Student: The target is PurS, a subunit of phosphoribosylformylglycinamidine synthase from Lactobacillaceae.

Target sequence: MYLAKIHITHKASILDPQGEAIKNALHRLDYQDVSNITAGKYFETTLTSDSKEQAEATTRSICESLLANQNMETFLFTVEKVED

Starting minibinder: SNSEAARKFQLEQAAEAIKSTLYLFKSKEEARKFHTKLIDEQIEKNKGKDEELYNYYKGVKEELKEIFQ

Modelled complex:
Amino acid sequence: MYLAKIHITHKASILDPQGEAIKNALHRLDYQDVSNITAGKYFETTLTSDSKEQAEATTRSICESLLANQNMETFLFTVEKVED
Amino acid sequence: SNSEAARKFQLEQAAEAIKSTLYLFKSKEEARKFHTKLIDEQIEKNKGKDEELYNYYKGVKEELKEIFQ
Repeated sequence: MYLAKIHITHKASILDPQGEAIKNALHRLDYQDVSNITAGKYFETTLTSDSKEQAEATTRSICESLLANQNMETFLFTVEKVED
Repeated sequence: SNSEAARKFQLEQAAEAIKSTLYLFKSKEEARKFHTKLIDEQIEKNKGKDEELYNYYKGVKEELKEIFQ
């Protein structure tokens, strides 16, 4: 069995409304040096794939088809074999 | 690639992200004005330039109606 750890981050060149609202609040709290902040997503999934390579391919497909908006976000993941 | 289900999921994720910031404002009306201004700016920036981002931000604007009802 395989564990995929998935990090989805917002592209720096694309406006993040959540990040903008948080930045505005931080400035009101006197963190004036904050020039930018973005929010990301983290997912973990277990896969019953036949190989690490298959688990990686499935993980990439899940990110591309559903978890990440590729216009706004990038993703990175790791896949490791785990005891079943 | 963006199926209709994936598009709806991504828009709902954006709506939840915006909702998470509501308590950062003095009022719901201030939050509404802040986010509406940002989203309208993105709609205009991408109109005729990036159709996918344009349509995405238009979808987010529709979600604002539900958030700020």

Tutor: The structures, and every verdict on whether binding rises, falls or holds, are computed rather than measured.

Student: What does the binder replacement L38F do?

Tutor: Predicted binding is weaker. In helix 2, leucine rests against target E20. Phenylalanine also reaches target L15, D16 and P17, but binder Q10 loses a hydrogen bond and binder Q42 loses contact with target L15. The larger ring may disturb the fit elsewhere.

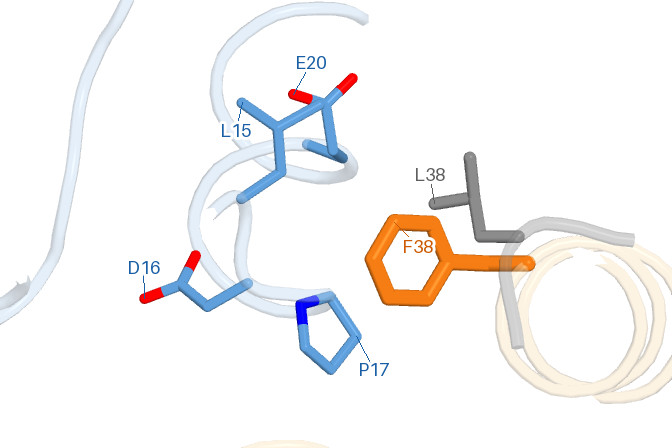
L38F beside target L15, D16, P17 and E20, with the old side chain gray, the new one orange and target residues blue. Only one of the repeated predictions is pictured each time, with dashes for its possible hydrogen bonds; only those that persist from model to model count as bonds in the text.

Student: And A17G, in helix 1?

Tutor: It makes predicted binding far weaker. Alanine sits against target Q18, while the glycine variant cannot be placed reliably on the target. Losing the methyl group may cost both that contact and helix stability.

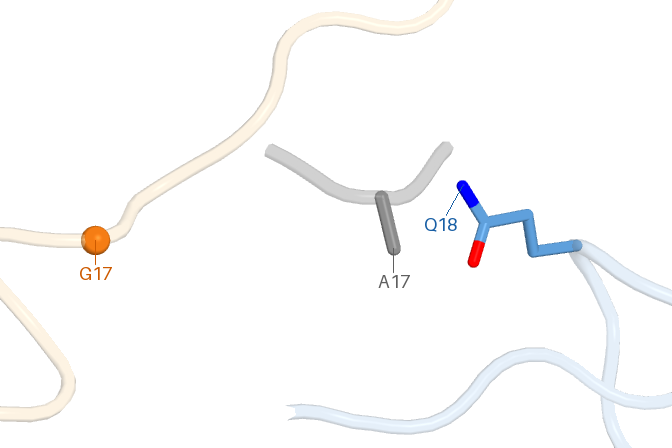
A17G laid onto the earlier design's pose, beside target Q18.

Student: What about Q42Y, in helix 2?

Tutor: Predicted binding is stronger, so this becomes the baseline. Glutamine touches target L15, whereas tyrosine covers target I14 and L15 and hydrogen-bonds to the L15 backbone. A ring tipped with a hydroxyl seems well suited to this loop, which offers both nonpolar side chains and an accessible backbone.

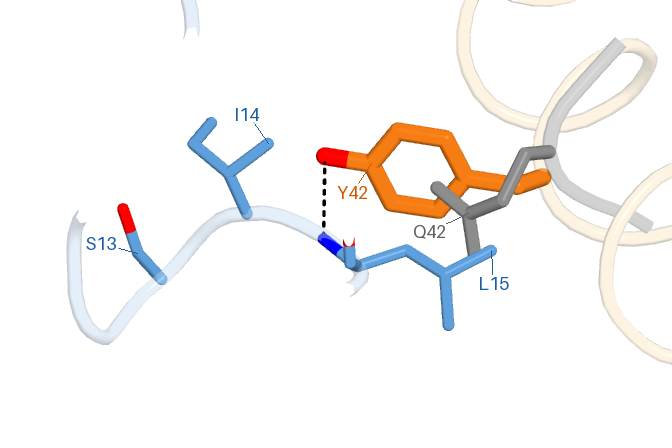
Q42Y beside target S13, I14 and L15.

Student: Suppose A17L, Y42Q and Y57V come together?

Tutor: That variant has far weaker predicted binding. In the baseline, the alanine meets target Q18 and both tyrosines hydrogen-bond to the backbone of target L15. The variant has no dependable placement, so its contacts are uncertain, and it cannot tell us which replacement matters most.

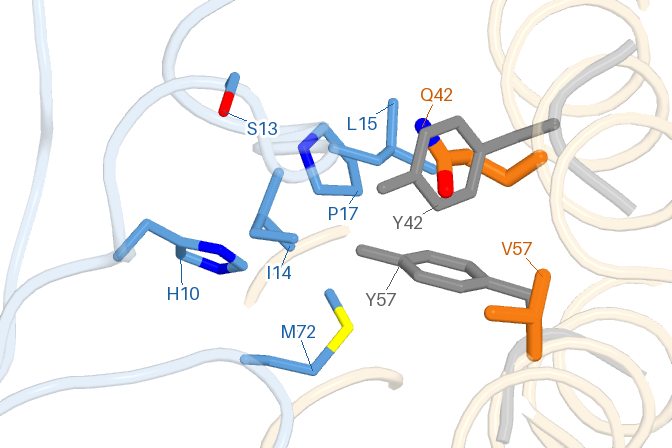
Y57V and Y42Q near target I14, L15, P17 and M72.

Student: How does F25Q fare, in the loop after helix 1?

Tutor: Predicted binding weakens. Phenylalanine lies against target A21, while glutamine only grazes target N24 and R28. A polar amide is probably a poorer cover for that alanine's methyl group.

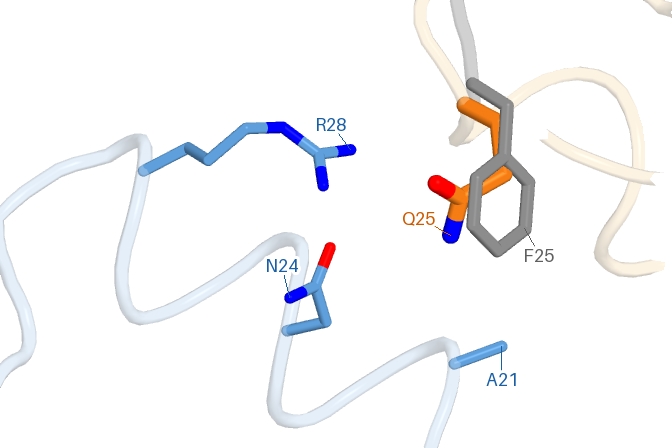
F25Q near target A21, N24 and R28.

Student: What does A17L do alone?

Tutor: It gives weaker predicted binding. Leucine meets target Q18 just as alanine does, so the contacts don't explain the loss. There may be too little room for a larger side chain.

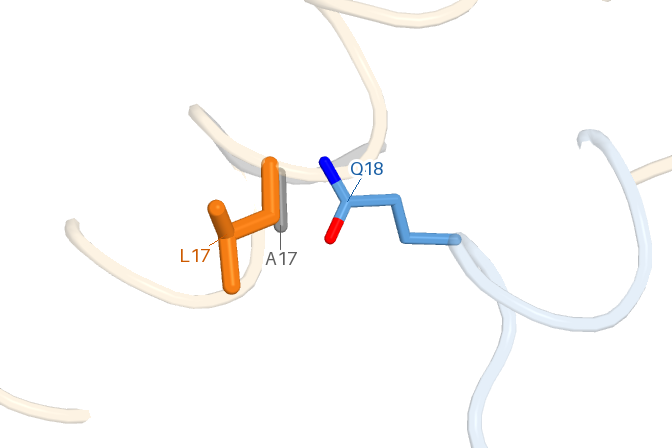
A17L beside target Q18.

Student: And F34R, in helix 2?

Tutor: Predicted binding is about the same, and the baseline keeps phenylalanine. The ring lies across target E20, A21 and N24, whereas arginine merely brushes N24. Either that packing contributes little, or a positive charge near target E20 compensates, although no salt bridge appears.

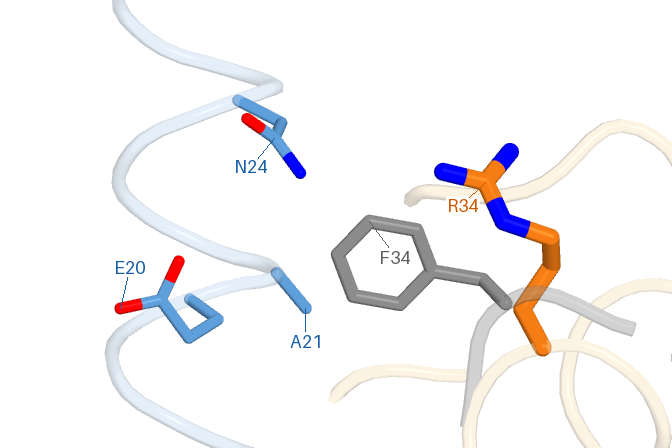
F34R near target E20, A21 and N24.

Student: What about Y57V alone, in helix 3?

Tutor: Here predicted binding is weaker. Tyrosine touches target L15, P17 and M72 and hydrogen-bonds to the L15 backbone. Valine makes no lasting contact, and binder Y42 loses its own bond to that backbone. This suggests that the two tyrosines support each other in holding the loop.

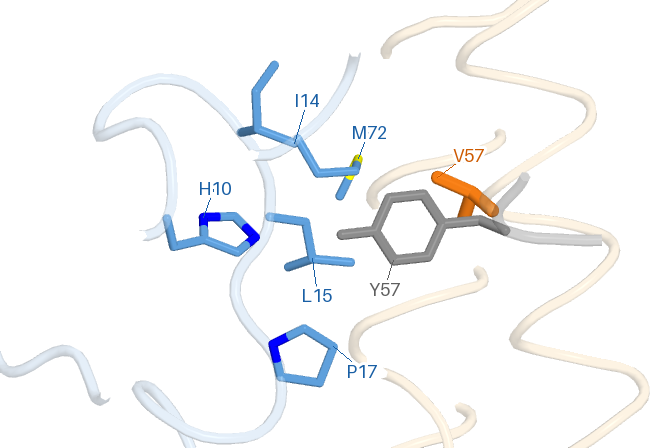
Y57V near target I14, L15, P17 and M72.

Student: What happens with Q10H, in helix 1?

Tutor: Predicted binding strengthens, and H10 joins Y42 in the baseline. Glutamine hydrogen-bonds to the backbones of target L66 and A68 and touches target N69. Histidine keeps the L66 bond and the N69 contact but drops the A68 bond. The contacts don't account for the gain, though a less flexible side chain may be cheaper to hold in place.

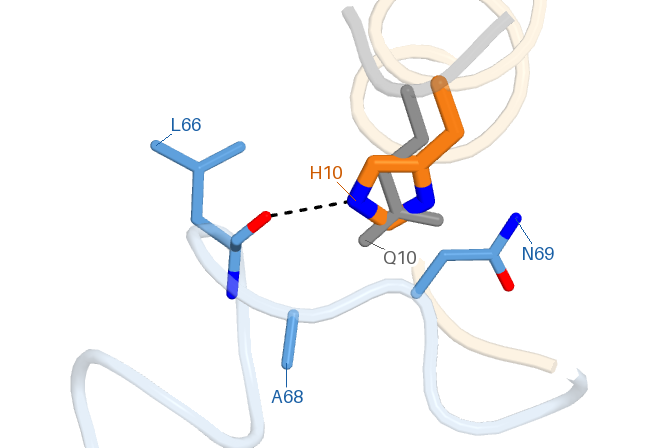
Q10H beside target L66, A68 and N69.

Student: And K28R, H35F and E66I together?

Tutor: They yield stronger predicted binding, and all three enter the baseline. In helix 2, histidine 35 touches target P17, and phenylalanine extends that contact to target A21, a plausible match of nonpolar surfaces. Binder positions 28, in helix 2, and 66, in helix 3, have no persistent target contact before or after. They could still affect the fold or charge, so the credit belongs to the set.

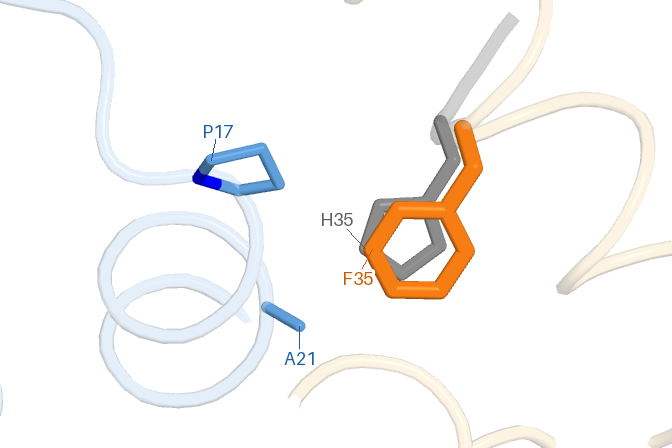
H35F beside target P17 and A21.

Student: How about F35S, Y42H and Y56H?

Tutor: Predicted binding becomes far weaker. Serine gives up the contacts with target P17 and A21. Histidine 42 still touches target L15, but loses the backbone bond and target I14. In helix 3, histidine 56 stays against target M72 without tyrosine's bond to target N69. The smaller side chains probably leave too much nonpolar surface uncovered, but this variant doesn't separate their effects.

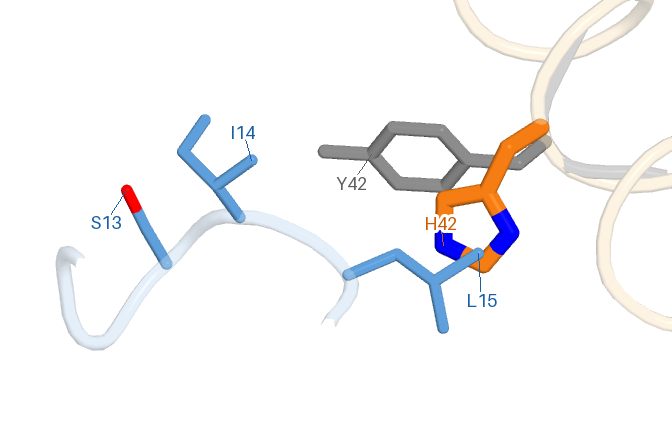
Y42H beside target S13, I14 and L15.

Student: What does A17P do?

Tutor: The result is far weaker predicted binding. Proline still meets target Q18, but binder Q13 loses its hydrogen bond to target K41 and binder Y57 leaves target P17, even as binder H10 gains a bond. Proline lacks the backbone hydrogen that a helix needs, so it probably distorts helix 1. Together with glycine and leucine, it suggests that this position needs something both small and helix-friendly.

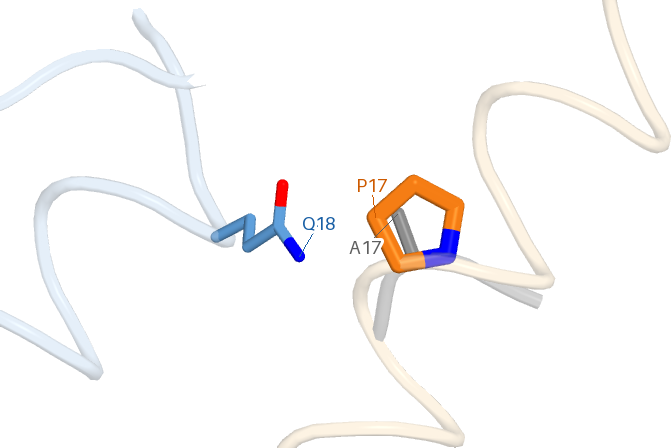
A17P beside target Q18.

Student: And the combination of F34E, L38D and L53G?

Tutor: Predicted binding is far weaker than the baseline's. Glutamate 34 loses target E20 and A21 and only skims target N24. Aspartate 38 keeps target L15 but loses target P17 and E20. In helix 3, glycine 53 gives up target I14 and N71, and binder Y42 also loses its backbone bond. Two new negative charges near target E20 may be repelled, and glycine may loosen its helix, but no single replacement can be blamed.

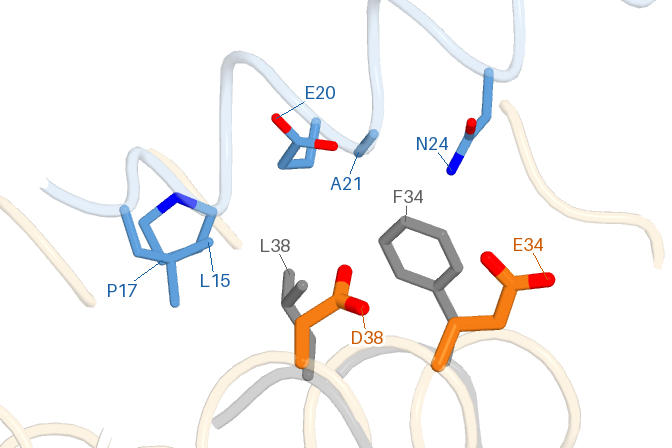
L38D and F34E near target L15, P17, E20, A21 and N24.

Student: What about T21V, in helix 1?

Tutor: It leaves predicted binding essentially unchanged, so threonine stays. Both side chains touch target Q18 and A21, and valine adds target I22. Their similar branched shape may matter more than threonine's hydroxyl.

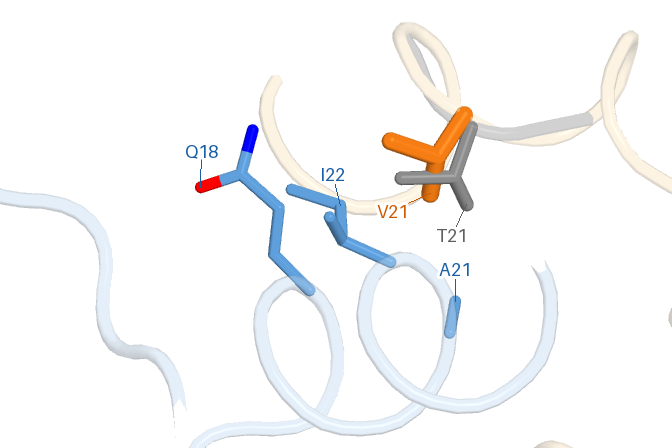
T21V beside target Q18, A21 and I22.

Student: How does N46Y fare, in helix 2?

Tutor: Predicted binding comes out weaker. Asparagine has no stable contact with the target, and tyrosine only grazes target S13 and I14. Some contacts appear elsewhere, but binder I18, L53 and Y57 lose theirs with target P17, I14 and L15, respectively. The ring may unsettle its neighbors while gaining little itself.

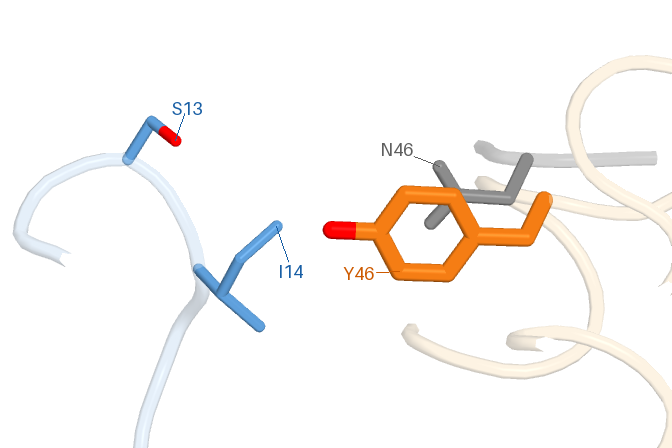
N46Y near target S13 and I14.

Student: And Y56H on its own?

Tutor: Predicted binding holds about level, and the baseline keeps tyrosine. Histidine preserves the contact with target M72 and loses the hydrogen bond to target N69, so that bond appears dispensable. The large loss with F35S, Y42H and Y56H therefore probably owes more to one or both of the first two replacements.

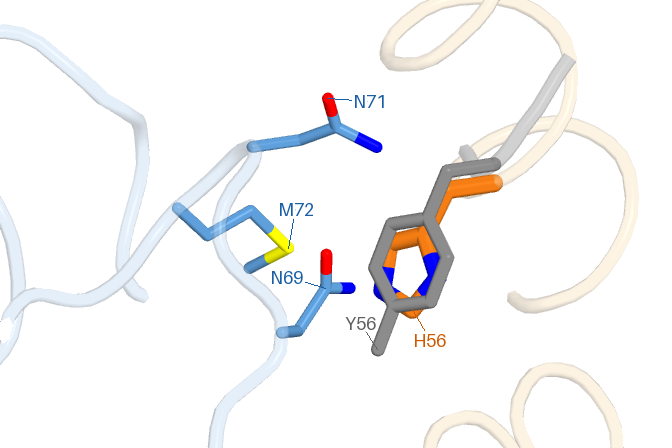
Y56H near target N69, N71 and M72.

Student: Which design is best overall?

Tutor: The one carrying Q10H, K28R, H35F, Q42Y and E66I. Its predicted binding is far stronger than the starting design's, and its interface is modelled with confidence.

Final sequence: SNSEAARKFHLEQAAEAIKSTLYLFKSREEARKFFTKLIDEYIEKNKGKDEELYNYYKGVKEELKIIFQ

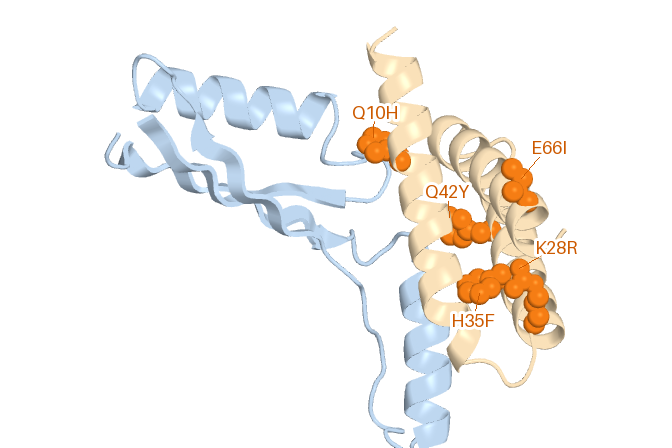
The whole final complex, with the target pale blue, the binder pale orange and side chains that differ from the start as orange spheres.

Student: So what does this target want from a binder?

Tutor: The predictions favor covering target I14, L15, P17 and A21 with nonpolar surface while hydrogen-bonding to the L15 backbone. Tyrosines at binder positions 42 and 57 supply both packing and those bonds. Around them, the binder does well with leucine at 38, phenylalanine at 25 and probably phenylalanine at 35, though that one is never changed alone. Histidine is favored at binder position 10, against target L66 and N69, and alanine at 17, against target Q18.

There is some freedom at binder positions 21, 34 and 56, which accept valine, arginine and histidine, respectively. The predictions disfavor glycine, proline or leucine at 17, added rings at 38 or 46, glutamine at 25 and shortening the tyrosines at 42 or 57. Less certainly, they also argue against placing acidic side chains near target E20.